The site on this transcription factor domain-containing protein from Fusarium oxysporum posed a problem of mixed chemistry. Its helices presented leucine, isoleucine, valine and proline side chains that invited burial, but among them lay threonines, arginines, lysines and a glutamate. A binder had to cover the greasy surface without stranding these polar groups.

Target sequence: MQRSPHLANAPNRMLLYPKTHREIETVERLDRQLRFWEDSLPDICTYRSPVELPDPRDQRVYVVLHQIILNLVHQAAISTLHRPNAKATIRGNPAAASSSQLSSLKVIHATHSIAHMAADLGRLRLDGYLPSAAVTALIPAILTLITKWKESNSDQARQELMRNIVDCRLALEKLRQVYSGGEYGAHMIRVALGYESTVMQNDKG

Starting minibinder: MSEEIKKLEEIIKDLKELIKDKKEYLEEAFKKFIKNGSDDDLIDFLLTFFDLPLLEMMLSFVKPKAKQA

Here is the predicted structure of the unmutated complex.
Amino acid sequence: MQRSPHLANAPNRMLLYPKTHREIETVERLDRQLRFWEDSLPDICTYRSPVELPDPRDQRVYVVLHQIILNLVHQAAISTLHRPNAKATIRGNPAAASSSQLSSLKVIHATHSIAHMAADLGRLRLDGYLPSAAVTALIPAILTLITKWKESNSDQARQELMRNIVDCRLALEKLRQVYSGGEYGAHMIRVALGYESTVMQNDKG
Amino acid sequence: MSEEIKKLEEIIKDLKELIKDKKEYLEEAFKKFIKNGSDDDLIDFLLTFFDLPLLEMMLSFVKPKAKQA
């Protein structure tokens, strides 16, 4: 209800613009630090999708696993950092609109990278060895993919998004078996997909 | 007065601001989901909820380095 426009409208407009501008600068600073951090990593920490599947008994499997874990957290950080700015619709501010579009691209790219790594984990049979920190990377990626899936009008795009969602959910399912946080996340994803109650699991609460 | 220490302190400040903003929004997102019950509101709440542990983990990684330097 906007019955008193001089107070309600003015503070909202002022708070939205100054806060969003400061948030953009904070996002850009942290983005640079994440990129600097990535550039400073030794080559052995760098994940590259393998051309051939290593033998599961090969020591290289454990190096690949740790490379993926590191990159999952990195991509999740990028997505978490940029998602609020990616969703911001800033009226009449060209610099903020341009920043929002860039943030949107970074979220999409990070999310697809996470899905690609989840697929690699399944293919390499490494999804059972993920630490609980992987939950914080997978769940936001799945939710972002679900949002894109719901928005898509193309059957081809929806199919591809659903494949990405499934790849991430399979990895999360392995975590669900070991960590209670994974079970909660998997349940809430089923609710978001419409398979269960929309009220949280906390029993009518 | 190290330039490294100054950069780490700025990162910590920026992370603390993001965490504070996310915590404030979490309550709003929860209320919106409870009021409306839509899938979009649920997704928004869940994204906010799971972003916080990630940001807190990033902060916990940076703090010891700033203290050591």

All structures and binding effects described here were predicted by computer, and none was measured at the bench. The 69-residue binder laid two helices against the site. Each mutant was made from, and compared with, the parent sequence, meaning the best design up to that point. Substituted residues always belong to the binder, and the partners they touched belong to the target.

## Positions 21 and 46

The first mutant had asparagine in place of Asp21, which lay near the like-charged Glu23, and isoleucine in place of Leu46, which rested on Leu143 and Met188. It was predicted to bind much more weakly. No reliable pose emerged, leaving the cause unclear.

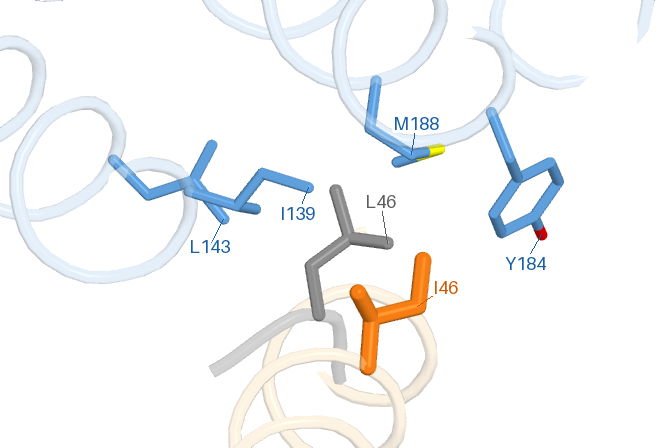
Isoleucine in place of Leu46, with the old side chain gray, the new one orange and the target's Ile139, Leu143, Tyr184 and Met188 blue. Throughout, dashed lines are the polar contacts of just the one model drawn; the text follows the consensus of the predictions, so the two can differ.

## Positions 33 and 57

Next came isoleucine in place of Phe33, which touched Met200, and tyrosine in place of Met57, which touched Val73 and Ala133. The pair was computed to be unfavorable. The binder could not be placed with confidence, so neither substitution could be singled out.

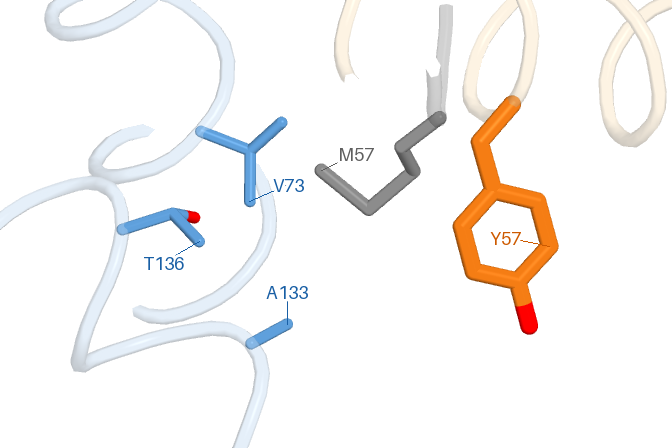
Tyrosine in place of Met57, laid onto the parent's pose, near the target's Val73, Ala133 and Thr136.

## Positions 17 and 50

This mutant carried tyrosine in place of Glu17, which only grazed Thr26, and tyrosine in place of Phe50, which lay against Ile139, Pro140 and Tyr184. It was superior by the score and became the parent sequence. Tyr17 spread across Arg22, Glu23 and Thr26, while Tyr50 traded Tyr184 for a hydrogen bond to the backbone of Gly185. The broader coverage from helix 1 may have helped, though the two effects were not separated.

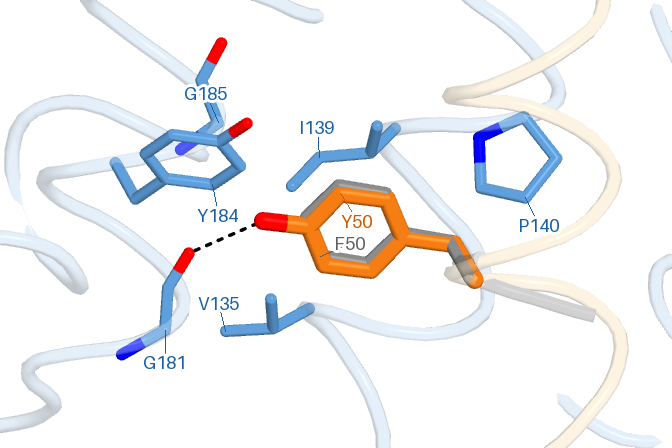
Tyrosine in place of Phe50, among the target's Ile139, Pro140, Tyr184 and Gly185.

## Positions 15 and 39

Alanine in place of Leu15, a neighbor of Leu30, was paired with proline in place of Asp39, which formed a salt bridge with Lys150. Binding was predicted to be weaker. Ala15 hardly reached Leu30, Pro39 found no lasting partner, and the pose shifted. The binder's Asp40 took over the salt bridge, but its Leu18 also left Leu30, so poorer cover of that leucine was a plausible cost.

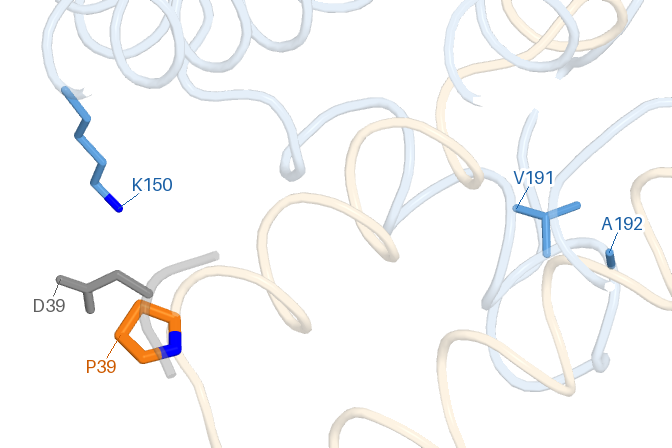
Proline in place of Asp39, near the target's Lys150, Val191 and Ala192.

## Positions 47 and 57

Here there was valine in place of Leu47, which sat against Arg83, Pro140 and Leu143, and histidine in place of Met57, which touched Val73. The mutant was far inferior by the score and had no dependable pose. Valine, short and branched near the backbone, may have lacked the reach needed at 47.

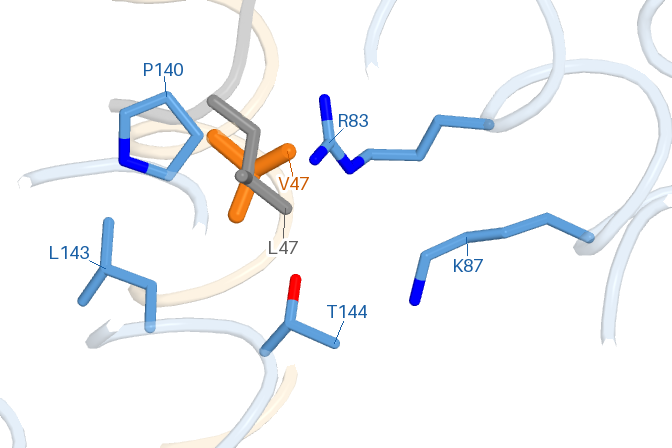
Valine in place of Leu47, beside the target's Arg83, Pro140 and Leu143.

## Positions 17 and 47

Lysine in place of Tyr17, which covered Arg22, Glu23 and Thr26, came with phenylalanine in place of Leu47, the partner of Arg83, Pro140 and Leu143. Together they were computed to be unfavorable. Phe47 kept those partners and added Thr144, but Lys17 merely brushed Glu23, and the binder's Leu18 lost Thr26. A flexible cation was probably a poor replacement for the ring.

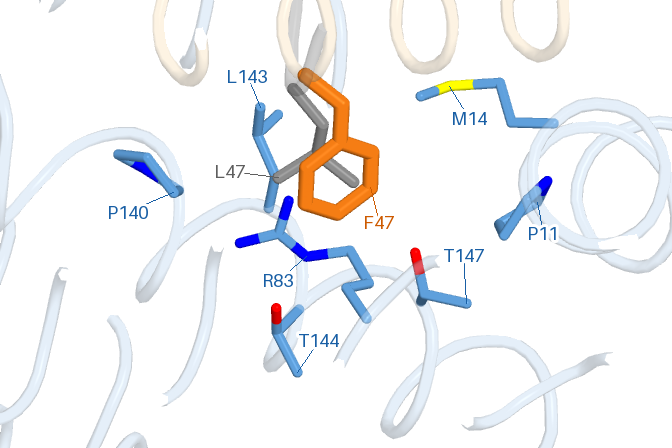
Phenylalanine in place of Leu47, with the target's Arg83, Pro140, Leu143 and Thr144.

## Positions 49 and 57

The next mutant had leucine in place of Phe49, which skimmed Tyr184, and serine in place of Met57, which leaned on Val73. It was predicted to bind more weakly. Leu49 settled against Tyr184, whereas Ser57 made no consistent contact, perhaps being too small and polar for that nonpolar patch.

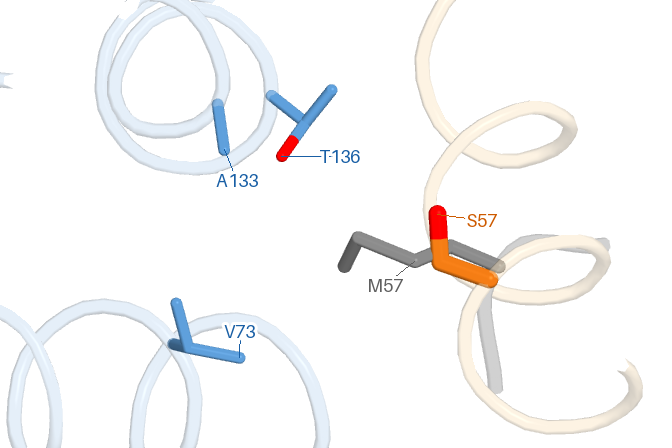
Serine in place of Met57, near the target's Val73, Ala133 and Thr136.

## Positions 14 and 50

Tryptophan went in place of both Asp14 and Tyr50. The aspartate had touched Thr26 and Leu30 and paired with Arg29; the tyrosine had met Ile139, Pro140 and the Gly185 backbone. The result was computed to be strongly unfavorable, without a trustworthy pose. The lost salt bridge or crowding by either indole could have been responsible.

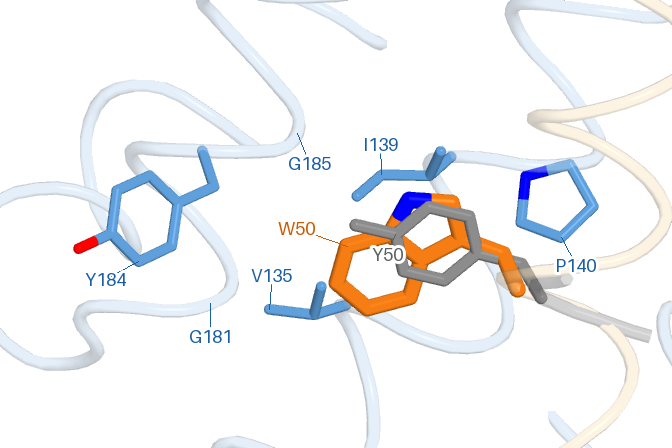
Tryptophan in place of Tyr50, among the target's Ile139, Pro140, Tyr184 and Gly185.

## Positions 11 and 47

Phenylalanine in place of Ile11, which rested on Gln33, accompanied valine in place of Leu47, at Arg83, Pro140 and Leu143. Much weaker binding was predicted, and the pose was uncertain. A second such result with Val47 cast suspicion on it, although it was never tested alone.

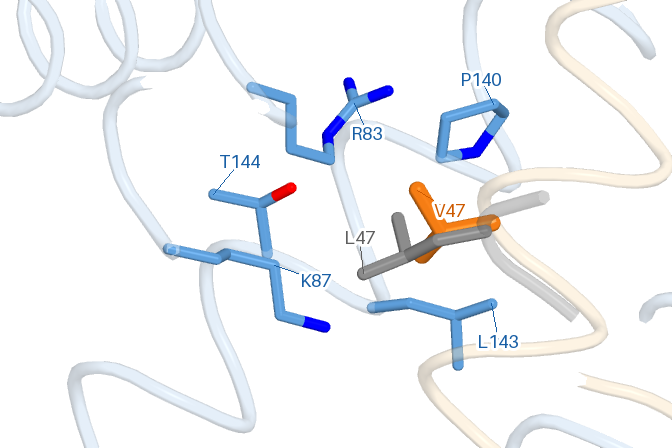
Valine in place of Leu47, with the target's Arg83, Lys87, Pro140 and Leu143.

## Positions 51 and 57

This mutant had tryptophan in place of Asp51, which hydrogen-bonded to Thr80 and formed a salt bridge with Arg83, and tyrosine in place of Met57, next to Val73. By the score it was far inferior. No convincing complex was modelled, but removing a carboxylate that served both a hydroxyl and an arginine was probably costly.

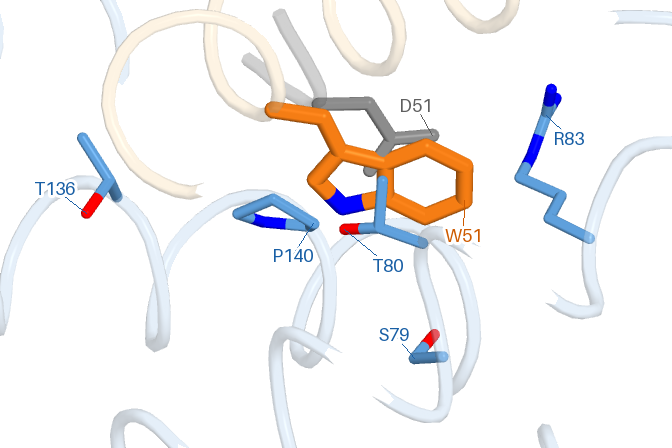
Tryptophan in place of Asp51, beside the target's Thr80, Arg83 and Pro140.

## Positions 39 and 47

Glutamate in place of Asp39, the partner of Lys150, was combined with glutamine in place of Leu47, which met Arg83, Pro140 and Leu143. Predicted binding was essentially unchanged, and the parent sequence stayed. In a shifted pose, Glu39 kept the salt bridge, while Gln47 kept leucine's contacts and hydrogen-bonded to Lys87, Thr144 and the Pro140 backbone. Those bonds may have just repaid the cost of burying an amide.

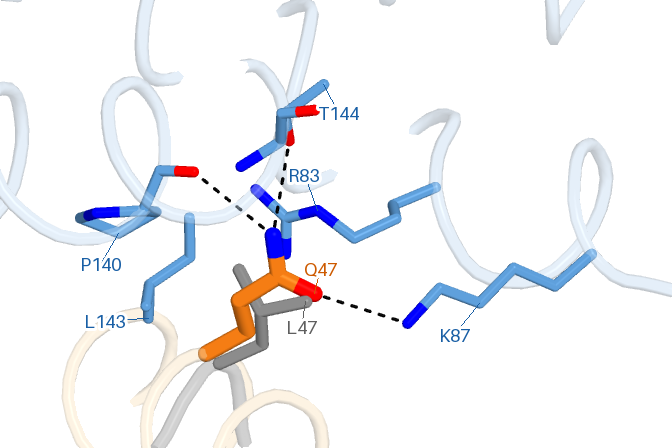
Glutamine in place of Leu47, among the target's Arg83, Lys87, Pro140 and Thr144.

## Positions 21 and 53

Valine in place of Asp21, the acid near Glu23, came with leucine in place of Pro53, which by now only grazed Thr136. The mutant was predicted to bind much more tightly and became the parent sequence. Val21 just brushed Glu23, and Leu53 had no stable partner. Elsewhere, the binder's Tyr25 hydrogen-bonded to Glu23 and its Leu18 reached Val27, while its Asp39 lost the Lys150 salt bridge, Leu42 left Ala192 and Met57 left Val73.

Relief of charge repulsion may have contributed, although the Asn21 mutant had also removed that charge and fared poorly. Replacing proline, which lacks a backbone NH, may also have steadied helix 2.

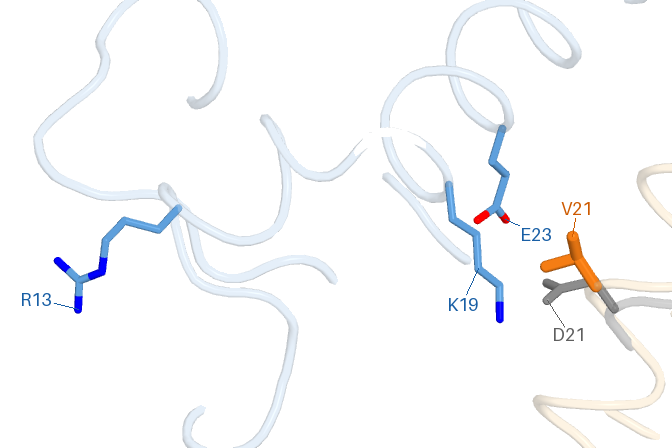
Valine in place of Asp21, near the target's Arg13, Lys19 and Glu23.

## Positions 46 and 54

Isoleucine in place of Leu46, which touched Leu143 and Met188, was joined by phenylalanine in place of Leu54, which lay over Ala76, Ala77 and Thr80. This mutant was inferior by the score. Both residues kept their partners, and Phe54 added Val73, so the contacts did not explain the decline. Both mutants containing Ile46 had lost ground, possibly because its branching suits a helix less well.

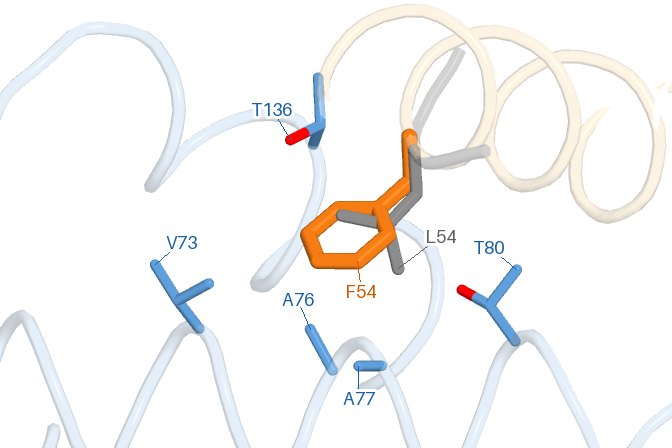
Phenylalanine in place of Leu54, over the target's Val73, Ala76, Ala77 and Thr80.

## Positions 22 and 50

Phenylalanine went in place of both Lys22, which scarcely met Thr80 and Pro84, and Tyr50, then against Val135, Ile139 and Pro140. The combination was computed to be favorable and was carried forward as the parent sequence. Phe22 lay against Thr80 and Pro84, and Phe50 exchanged Val135 for Tyr184. The binder's Lys7 gained a hydrogen bond to Gln33, though its Tyr17 and Glu24 lost bonds to Lys19. A ring probably suited the threonine methyl and proline surface better than lysine had.

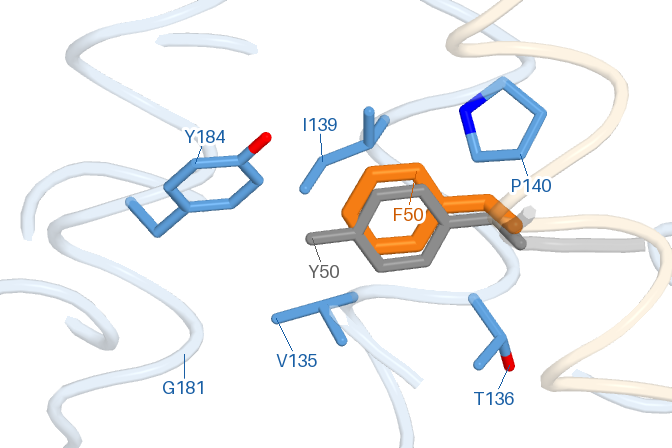
Phenylalanine in place of Tyr50, among the target's Val135, Ile139, Pro140 and Tyr184.

## Positions 39 and 50

This mutant had glutamate in place of Asp39, now only loosely near Lys150 and Ala192, and tyrosine in place of Phe50, which met Ile139, Pro140 and Tyr184. It was about level by the score and was not kept. Glu39 restored the salt bridge to Lys150, while Tyr50 lost Tyr184 and the binder's Lys7 released Gln33. The charge pair may have been worth little, or been offset.

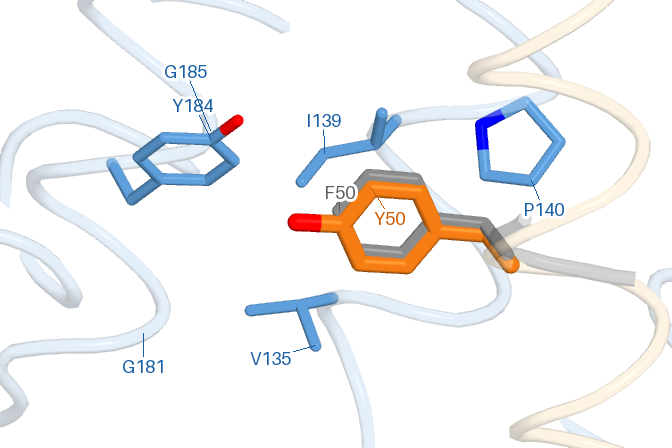
Tyrosine in place of Phe50, beside the target's Ile139, Pro140 and Tyr184.

## Positions 18 and 50

Isoleucine in place of Leu18, which touched Thr26, Val27 and Leu30, came with tyrosine in place of Phe50, at Ile139, Pro140 and Tyr184. The prediction hardly moved, and the parent sequence stood. Ile18 lost Val27 and Tyr50 lost Tyr184, while the binder's Leu15 gained Leu30. With Tyr50 present in both of these neutral mutants, the earlier gains more likely came from Tyr17 and Phe22 than from position 50.

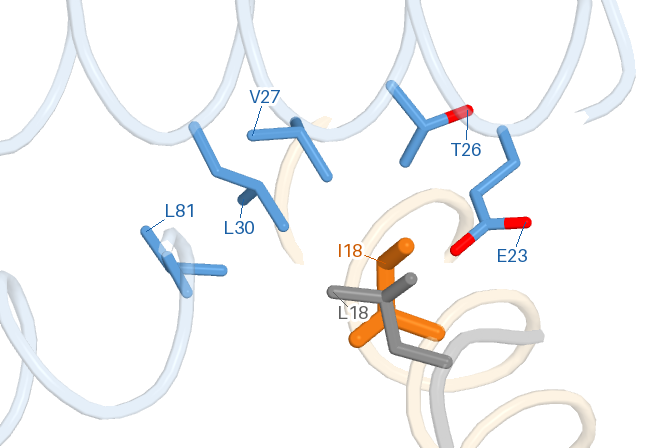
Isoleucine in place of Leu18, near the target's Thr26, Val27 and Leu30.

## What the target wanted

The best design was the Phe22 and Phe50 mutant: MSEEIKKLEEIIKDLKYLIKVFKEYLEEAFKKFIKNGSDDDLIDFLLTFFDLLLLEMMLSFVKPKAKQA

It differed from the start by Tyr17, Val21, Phe22 and Leu53, had a confidently modelled interface, and was predicted to bind much more tightly.

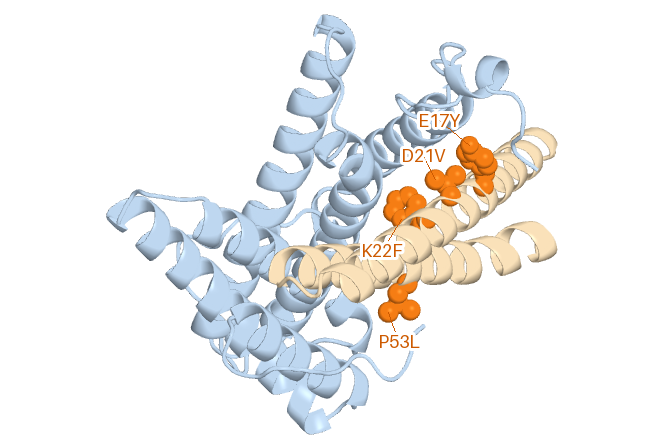
The whole final complex, with the target pale blue, the binder pale orange and the side chains that differ from the start as orange spheres.

On helix 2, the predictions favored a nonpolar core: Leu46 and Leu47 around the target's Leu143, phenylalanine or tyrosine at 50 over Ile139 and Pro140, Leu54 over Ala76 and Ala77, and Met57 near Ala133. Glutamine was tolerated at 47. The binder's Asp44 and Asp51 answered the target's Lys87 and Arg83.

On helix 1, they favored Asp14 opposite the target's Arg29, leucine or isoleucine at 18 against Leu30, tyrosine at 17 across Arg22, Glu23 and Thr26, and phenylalanine at 22 against Thr80 and Pro84. The largest predicted gain came with valine facing the target's Glu23 and leucine replacing the binder's Pro53.

They argued against isoleucine at 46, valine at 47, tyrosine, histidine or serine at 57, and tryptophan in place of the salt-bridging aspartates at 14 and 51. Because substitutions always came in pairs, each of these preferences remained an inference.